A binder for this site on a Cytophagales transcriptional regulator with an XRE-family HTH domain has to satisfy several kinds of chemistry at once. Hydrophobic side chains on the target's helices lie among charged residues and the loops at both ends of its chain. Covering the greasy surface can be favorable, but any polar group buried along the way needs a partner to replace the water it loses.

The target sequence: MYIGSKLRKLRDQRRISTREIADKAGIAQSTYLDWEQDKTSPRLKNFAKLAEAFQLSPKELMDYLLDGKGEETLRS

The starting antibody Fv: VH: QVQLQQSGAELVKPGASVKISCKASGVTLTKYYMNWVKQRPGKGLEWIGQIDPENGKTNYNGKFKGKATLTADKSSSTAYMQLSSLSSEDSAVYFCARVFDRRGVSFMDYWGQGTSVTVSS VL: DIQMTQTTSSLSASLGDRVTISCRASQDTGDYLNWYQQKPDGTVKLLIYYVFITESGVPSRFSGSGSGTDYSLTISNLEQEDIATYFCQQYKNKPYTFGGGTKLEIK

Computed backbone of the complex, before any changes:
């Protein structure tokens, strides 16, 4: 997944630091930073923890991360 | 509302060719890739290939190279699949399906109704 | 190629039951896994993408789980409309591949 910019934007909208969101999710700050930099992607278990930390359901978080319908369509 | 309407059933003889159409409505065809999927009774589903309708680029399952040819016509909002040198193994239902692909997440969110092809000797 | 295996080809259950349909990959899919439903009339729809995310309009009694090579689709409180064949699909590597399908019937 290529979600780092969307994660950063969501975190900025909620005015919380990378350490703060990582602590809420129960994940290492370095792991979260790797996600924001698109170095790695959260797997199912960590994705669910991250959604909870943002006070979203997994579906709500995914809907936000994929809410690029106003952006140019990206093709693989 | 997004809809993919496929052409009707085909009954053909071995060695012939057929061309199946898939007309998109309620969506801009060129904004999404189109997959084609084969279903034989008892054989499950097989991915045939994918076309980018904007530029005509294709990616085929190697099993279907030389068998299937994918094309698209932007002006009519229609994707096509041609099957050549038909044999009994080509008797199946064929689906077109729209590909949502964003940020590395990909799925087929809208499917055509399917087109039955029967090859009889 | 990544091979997808649904070892149960047919499953019979009663209304109100909880059923679990298994899907196994020959190698790690990176959680790039979807579930599709095919009704008896042949129509196909997306149920679940990215292992556990339900598509809009899909009843909450459908859920997905798993990781790596082992995945499951669970249907709680089985209803008559759930008579269908269920397919898993990986999209980590081309060619994209499907499980063989699990046909669900009501006793």
């Amino acid at each position: 997944m290529y979600i780092g910019s969307k994660l950063r934007k969501l975190r900025d909208q909620r005015r919380i630091s990378t350490r703060e969101i990582a602590d809420k999710a129960g994940i290492a700050q370095s792991t979260y930073l790797d996600w924001e930099q698109d170095k790695t992607s959260p797997r199912l278990k960590n994705f669910a923890k991250l959604a909870e930390a943002f006070q979203l359901s997994p579906k709500e978080l995914m809907d936000y991360l994929l809410d690029g319908k106003g952006e140019e369509t990206l093709r693989s | 509302q997004v809809q993919l309407q496929q052409s009707g059933a085909e009954l053909v003889k071995p060695g012939a060719s057929v061309k199946i159409s898939c007309k998109a409505s309620g969506v801009t065809l060129t904004k999404y890739y189109m997959n084609w999927v084969k279903q034989r009774p008892g054989k499950g589903l097989e991915w045939i290939g994918q076309i980018d309708p904007e530029n005509g680029k294709t990616n085929y399952n190697g099993k279907f190279k030389g068998k299937a040819t994918l094309t698209a016509d932007k002006s009519s909002s229609t994707a096509y699949m041609q099957l050549s040198s038909l044999s009994s193994e080509d008797s199946a239902v064929y689906f077109c399906a729209r590909v949502f692909d964003r940020r590395g997440v990909s799925f087929m969110d809208y499917w055509g109704q399917g087109t039955s092809v029967t090859v009889s000797s | 190629d990544i091979q997808m295996t649904q070892t149960t080809s047919s499953l019979s259950a009663s209304l109100g039951d909880r059923v679990t349909i298994s899907c196994r990959a020959s190698q790690d899919t990176g959680d790039y896994l979807n579930w599709y439903q095919q009704k008896p009339d042949g129509t196909v729809k997306l149920l679940i993408y990215y292992v556990f995310i339900t598509e809009s309009g899909v009843p909450s009694r459908f859920s997905g789980s798993g990781s790596g090579t082992d995945y499951s689709l669970t249907i709680s409180n089985l209803e008559q409309e759930d008579i269908a064949t269920y397919f898993c699909q990986q999209y980590k590597n081309k060619p994209y591949t499907f499980g063989g399908g699990t046909k669900l019937e009501i006793k």

All structures and binding effects described here were computed, and none was measured in a laboratory. Binder residues are labelled VH or VL and numbered sequentially along each chain, without an antibody numbering scheme. Each round was built on, and compared with, the working design, meaning the best one so far.

The first round changed VH R to K at position 102, VH R to I at position 103 and VL D to L at position 28. VH R102 had hydrogen-bonded to the backbone of target L66, VH R103 to target Y2, S5 and L65, and VL D28 had formed a salt bridge with target R43. Under these mutations, predicted binding was about the same, and they were not kept. In a different pose, VH K102 paired with target D63, VH I103 packed on target M1, F47, M62 and L66, and VL L28 lost contact. The new interactions may have offset the lost ones.

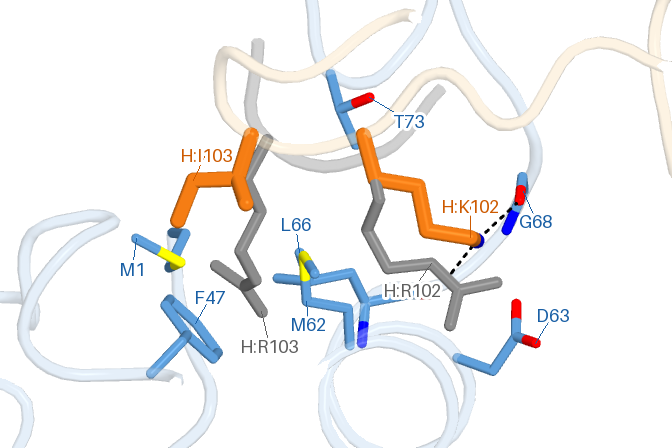
VH R102K and R103I near target M1, F47, M62, D63 and L66, with the old binder overlaid on the new pose, old side chains gray, new ones orange and target residues blue. Each close-up shows one of several predicted models, with close polar atoms joined by dashes; some don't hold up in repeat predictions, and the text doesn't count them.

Next came VH Q to T at position 50, VH G to D at position 104 and VL Y to V at position 32. VH Q50 had no steady contact, VH G104 grazed target M1 and Y2, and VL Y32 hydrogen-bonded to the backbone of target M1. From what the model said, this set likely had little effect on binding, so the starting design stayed. The pose again differed, with VH T50 against target T73 and L74 and the other new residues making no lasting contact.

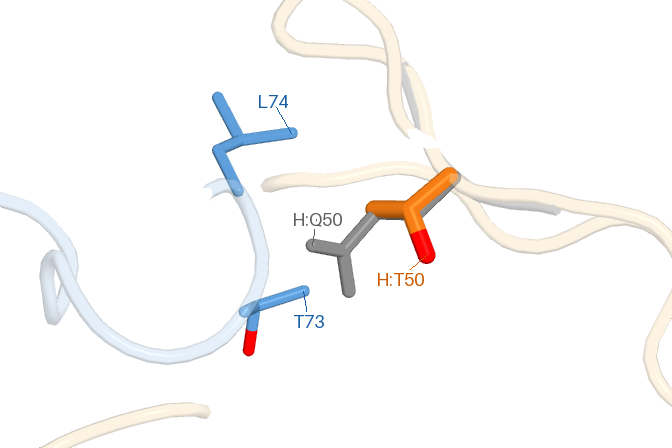
VH Q50T beside target T73 and L74, with the old binder overlaid on the new pose.

Round 3 changed VL Y to F at position 32, removing the hydroxyl from the residue bonded to target M1, and VL F to I at position 52, which had packed on target L44, F47 and P58. With the binder taking on this pair, predicted engagement was greatly enhanced, and it became the working design. VL F32 only brushed target M1, while VL I52 still covered target L44 and P58. Elsewhere, VH V105 reached target M62, VL D31 packed on target L44 and VH D109 paired with target K69. A smaller residue at VL 52 may have let its neighbors settle closer, though neither mutation was tested alone.

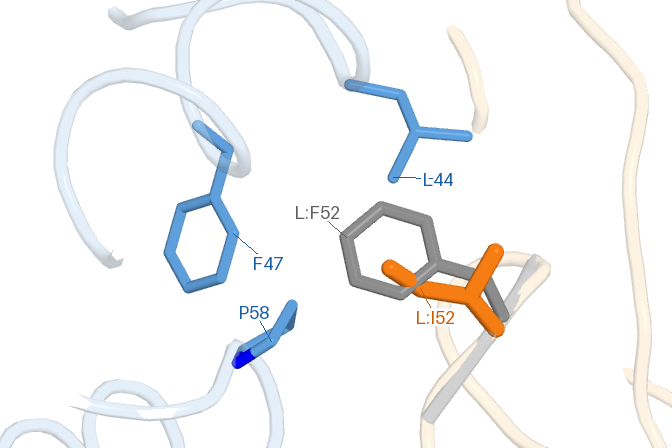
VL F52I among target L44, F47 and P58.

Round 4 changed VH K to D at position 31, R to P at position 103 and F to A at position 107. VH K31 had skimmed target T73 to R75, VH R103 had bonded to the backbones of target Y2 and L65, and VH F107 had rested on target K69. After these mutations, predicted affinity was far lower, and they were dropped. No reliable pose emerged. Proline lacks a backbone NH and constrains a loop, so it was a plausible contributor.

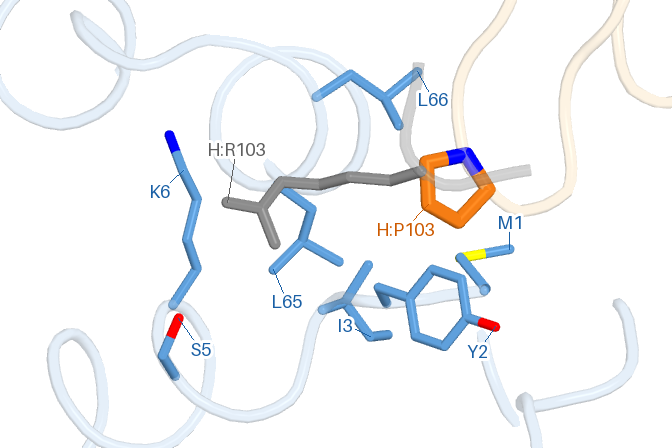
VH R103P with target M1, Y2, I3, S5, K6, L65 and L66.

Round 5 changed VH K to N at position 31, at the fringe of the interface, and VH R to L at position 102, which in the working design packed on target L66 and paired with target D67. Under this pair, modelled binding was far worse, and it was discarded. VH N31 remained peripheral, and VH L102 kept the packing without the salt bridge, suggesting that hydrophobic contact alone was insufficient there.

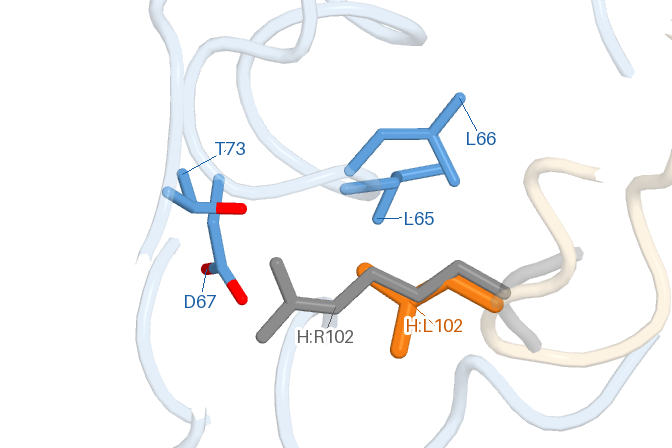
VH R102L near target L65, L66, D67 and T73.

Round 6 changed VH D to Y at position 52 and VL Y to G at position 50. VH D52 had paired with target R75, and VL Y50 had covered target M1, L44, F47 and M62 while bonding to the backbone of target P42. The model indicated that binding was likely much diminished, so the working design stood. The pose changed, VH Y52 lost contact, and VL G50 merely grazed target L44. Removing a ring from the middle of the hydrophobic patch was probably costly.

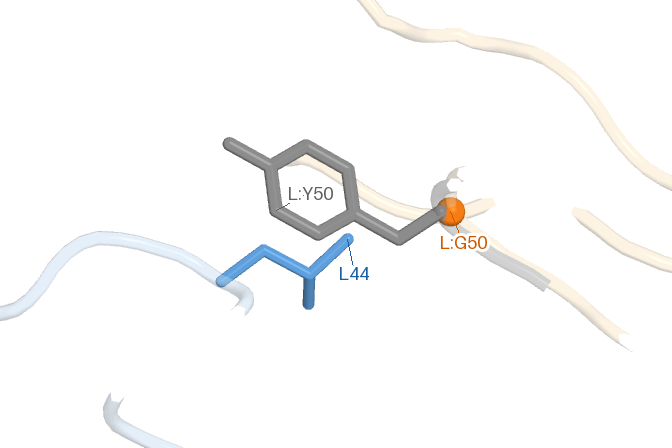
VL Y50G near target L44, with the old binder overlaid on the new pose.

Round 7 changed VL D to E at position 31, F back to Y at position 32 and Y to F at position 50. VL D31 had engaged target R43 and L44, VL F32 had brushed target M1, and VL Y50 had covered the hydrophobic patch. With these mutations in place, computed engagement was enhanced, and they were carried forward. VL E31 kept its salt bridge and backbone bond while adding packing on target R43, and VL Y32 regained its bond to target M1. VL F50 retained the ring's packing without the bond to target P42, suggesting that the ring mattered more than its hydroxyl. VH D101 also gained a backbone bond with target S76.

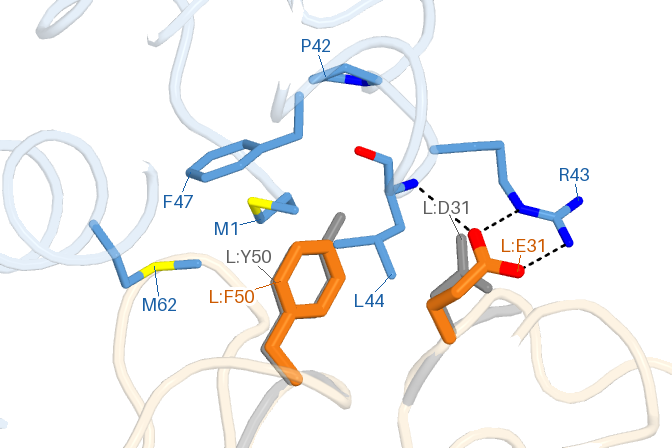
VL Y50F and D31E with target M1, P42, R43, L44, F47 and M62.

Round 8 changed VH K to E at position 31, F to I at position 100 and R to E at position 103. VH K31 had been marginal, VH F100 had packed on target L66, and VH R103 had bonded to target Y2, S5 and L65. Afterward, predicted affinity was much lower, and the set was dropped. VH E31 and I100 made no steady contact. VH E103 paired with target K6, but that apparently could not compensate for the lost hydrogen bonds and other contacts, including VH D52 with target R75.

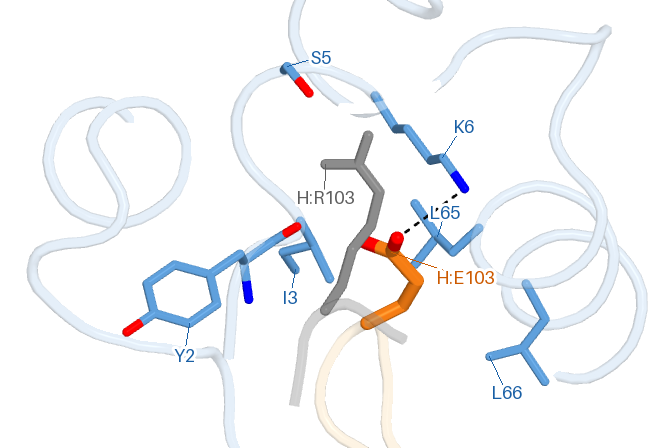
VH R103E with target Y2, I3, S5, K6, L65 and L66.

Round 9 changed VL G to L at position 30, I to L at position 53 and E to A at position 55. VL G30 had scarcely reached target R43, VL I53 had packed on target P58, K59 and M62, and VL E55 had no steady partner. Under these mutations, predicted binding was better, and this became the working design. VL L30 packed on target R43, VL L53 kept the same partners, and VL A55 stayed out of contact. The added packing may have helped, but some contacts elsewhere faded, including VL Y49 on target M62, so the explanation was incomplete.

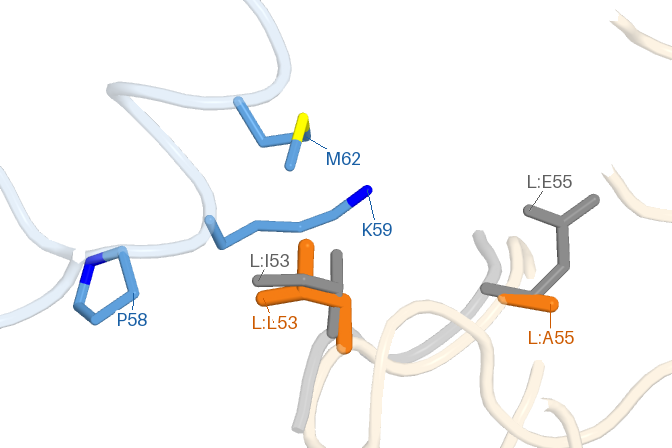
VL I53L and E55A near target P58, K59 and M62.

Round 10 changed VH K to W at position 31, VH Y to R at position 33 and VL T to I at position 54. VH K31 had grazed target R75, VH Y33 had packed on it, and VL T54 had grazed target K59. According to the model, binding was likely little affected, and nothing was kept. VH W31 and VL I54 stayed marginal, while VH R33 lost contact, hinting that packing on target R75 contributed little.

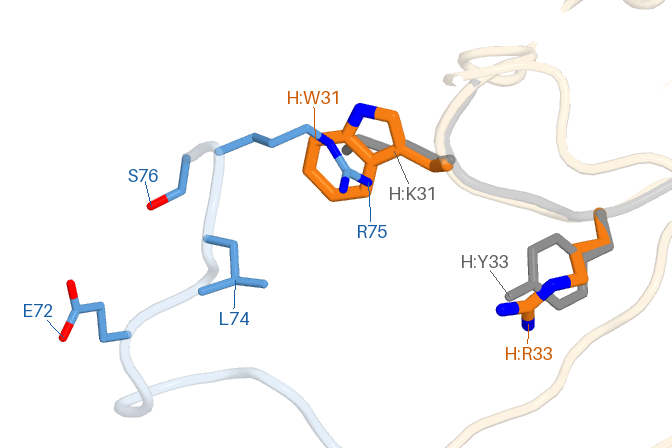
VH K31W and Y33R near target E72, L74, R75 and S76.

Round 11 changed VH R to L at position 102 and R to P at position 103. VH R102 had bonded to the backbone of target L66 and packed on target G68 and L74, while VH R103 had bonded to target Y2, S5 and L65. Once the binder took on both, predicted engagement was severely impaired, and they were rejected. VH L102 packed on target L66 and VH P103 on target M1, with the hydrogen bonds gone. VH V105 also slipped off target M1 and L66, suggesting that the arginines helped seat this loop, CDR-H3.

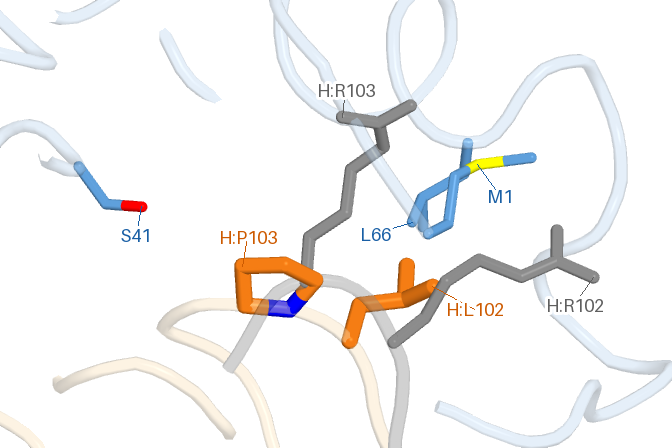
VH R102L and R103P near target M1, S41 and L66, with the old binder overlaid on the new pose.

Round 12 changed VH T to Q at position 30, VH D to Q at position 52 and VL E to V at position 31. VH T30 had grazed target R75, VH D52 had paired with it, and VL E31 had bonded to target R43 and L44. After these mutations, computed affinity was far lower, and they were dropped. The pose shifted and neither glutamine held contact. VL V31 still packed on target R43 and L44 but offered no salt bridge or backbone bond, a likely part of the loss.

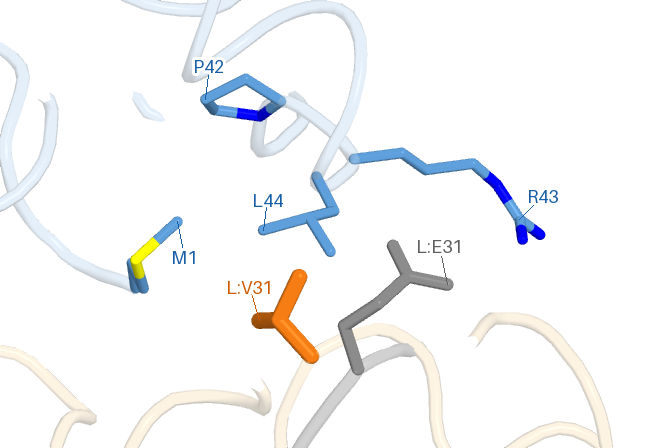
VL E31V with target M1, P42, R43 and L44.

Round 13 changed VH Y to R at position 32, D to N at position 52 and F to Y at position 100. VH Y32 had brushed target R75, VH D52 had paired with it, and VH F100 had packed on target L66. Under this set, predicted binding was essentially unaffected, and the working design stayed. VH R32 packed on target T73, VH N52 on target L74 and VH Y100 on target L66. The salt bridge to target R75 thus appeared replaceable.

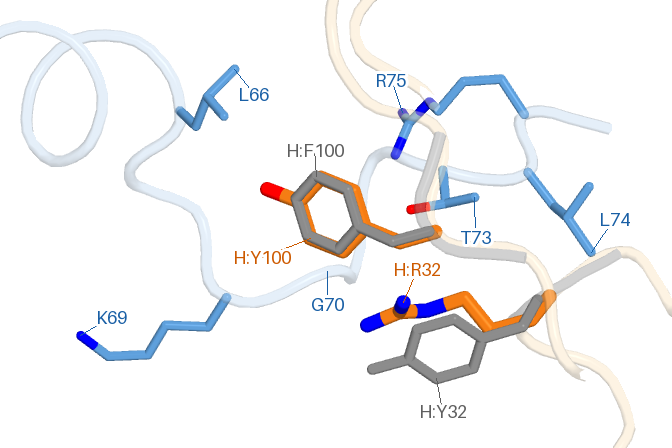
VH Y32R and F100Y near target L66, K69, T73, L74 and R75.

Round 14 changed VH D to H at position 101, VH R to M at position 102 and VL I to W at position 52. VH D101 had bonded to target S76, VH R102 to the backbone of target L66, and VL I52 had packed on target L44 and P58. From what the model said, binding was likely greatly diminished, and the set was discarded. Without a trustworthy pose, the cause was unclear, though lost hydrogen bonds and crowding by tryptophan were both plausible.

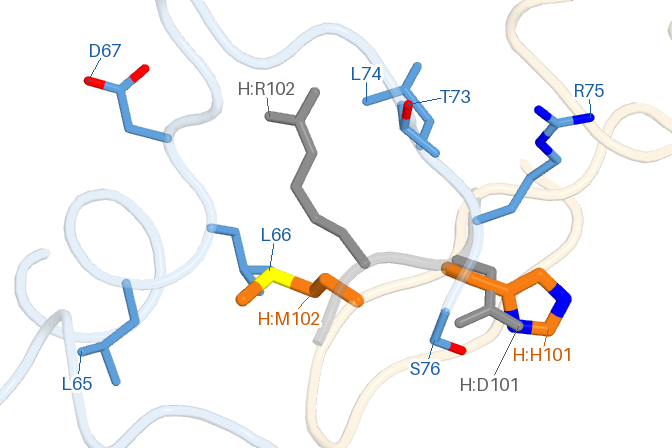
VH D101H and R102M overlaid on the earlier pose, near target L66, D67, L74, R75 and S76.

Round 15 changed VH D to E at position 52, the partner of target R75, and VH R to M at position 103, the partner of target Y2, S5, K6 and L65. With this pair, expected engagement was impaired, and it was not kept. VH E52 lost contact. VH M103 kept the backbone-to-backbone bond with target Y2 and packed on target Y2, I3, K6 and L66, but it lacked arginine's side-chain hydrogen bonds, which probably mattered.

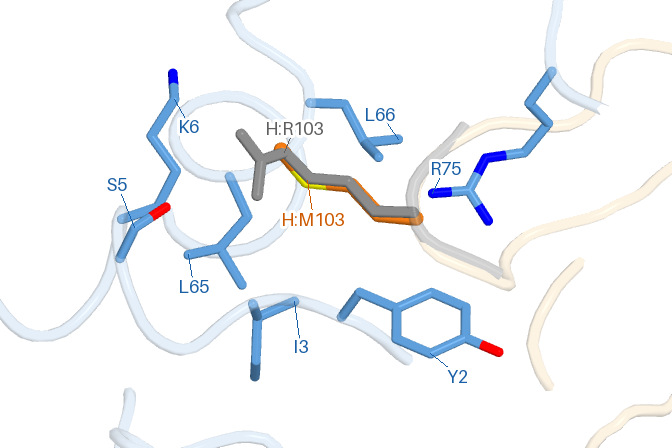
VH R103M with target Y2, I3, S5, K6, L65 and L66.

Round 16 changed VH D to Y at position 52, E to W at position 54 and V to M at position 105. VH D52 had paired with target R75, VH E54 had grazed it, and VH V105 had packed on target M1, M62 and L66. After these mutations, predicted affinity was about the same, so the working design remained. Neither new aromatic residue held contact, while VH M105 kept valine's partners. Tolerance of VH Y52 here pointed toward the loss of VL Y50 as the main problem in round 6.

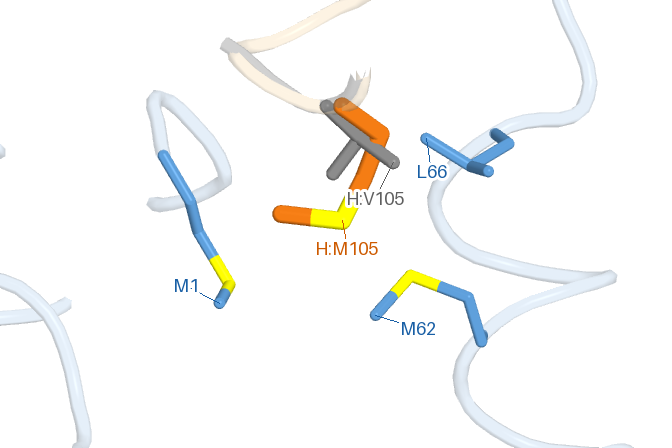
VH V105M against target M1, M62 and L66.

Round 17 changed VH R to I at position 103, VL Y to F at position 49 and VL I to L at position 52. VH R103 had bonded to target Y2, S5 and L65, VL Y49 had skimmed target K59, M62 and D63, and VL I52 had packed on target L44 and P58. Under these mutations, modelled binding was far worse, and they were dropped. VH I103 kept the backbone bond with target Y2 but no side-chain bonds, VL F49 stayed marginal, and VL L52 lost target P58. VH R102 also came near the like charge of target K6. Isoleucine at VH 103 had been tolerated in round 1, perhaps because of the different pose and partners there.

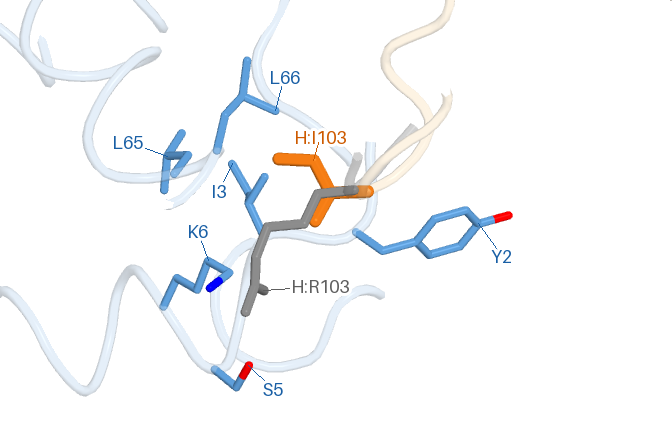
VH R103I with target Y2, I3, S5, K6, L65 and L66.

Round 18 changed VH Y to E at position 33, which had packed on target R75, and VH R to P at position 103, which had bonded to target Y2, S5 and L65. The model suggested that binding was likely sharply diminished, and the pair was rejected. In a shifted pose, VH E33 lost contact and VH P103 only packed on target M1 and Y2. VH V105 and VL Y32 also lost target M1, consistent with proline disturbing the grip on the target's N-terminus.

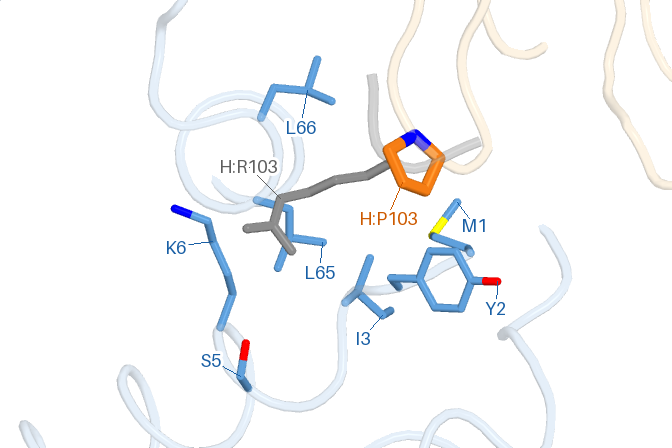
VH R103P beside target M1, Y2, I3, S5, K6, L65 and L66.

The best design overall came from round 9, with a confidently modelled interface and far better predicted binding than the start. It kept the original VH and carried VL G30L, D31E, Y50F, F52I, I53L and E55A.

Its sequence: VH: QVQLQQSGAELVKPGASVKISCKASGVTLTKYYMNWVKQRPGKGLEWIGQIDPENGKTNYNGKFKGKATLTADKSSSTAYMQLSSLSSEDSAVYFCARVFDRRGVSFMDYWGQGTSVTVSS VL: DIQMTQTTSSLSASLGDRVTISCRASQDTLEYLNWYQQKPDGTVKLLIYFVILTASGVPSRFSGSGSGTDYSLTISNLEQEDIATYFCQQYKNKPYTFGGGTKLEIK

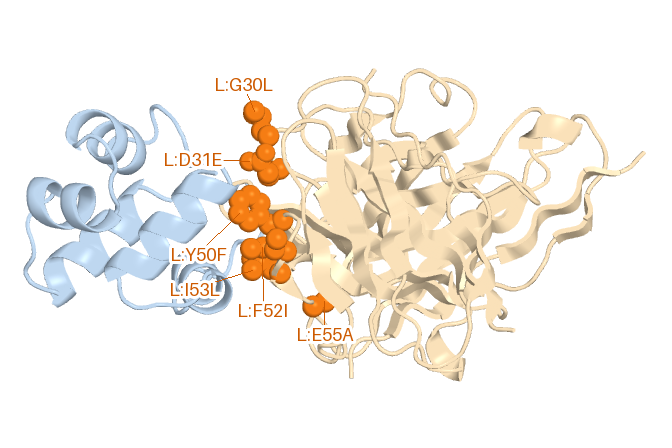
The whole final complex, with the target pale blue, the binder pale orange and side chains that differ from the start as orange spheres.

For this target, the predictions favored hydrophobic cover over its M1, L44, F47, P58, M62 and L66. That meant an aromatic ring at VL 50 and VH 100, isoleucine at VL 52, leucine at VL 53, and valine or methionine at VH 105. Around that patch, they favored an acid at VL 31 and leucine at VL 30 against target R43, with arginines at VH 102 and 103 bonding to target Y2, S5, L65 and L66. Contacts with target R75 appeared more negotiable. Because mutations came in groups, these individual preferences remained inferences. The predictions argued against proline at VH 103, glycine at VL 50, a nonpolar residue at VL 31 or VH 102, and, in this pose, trading the hydrogen bonds of VH R103 for packing alone.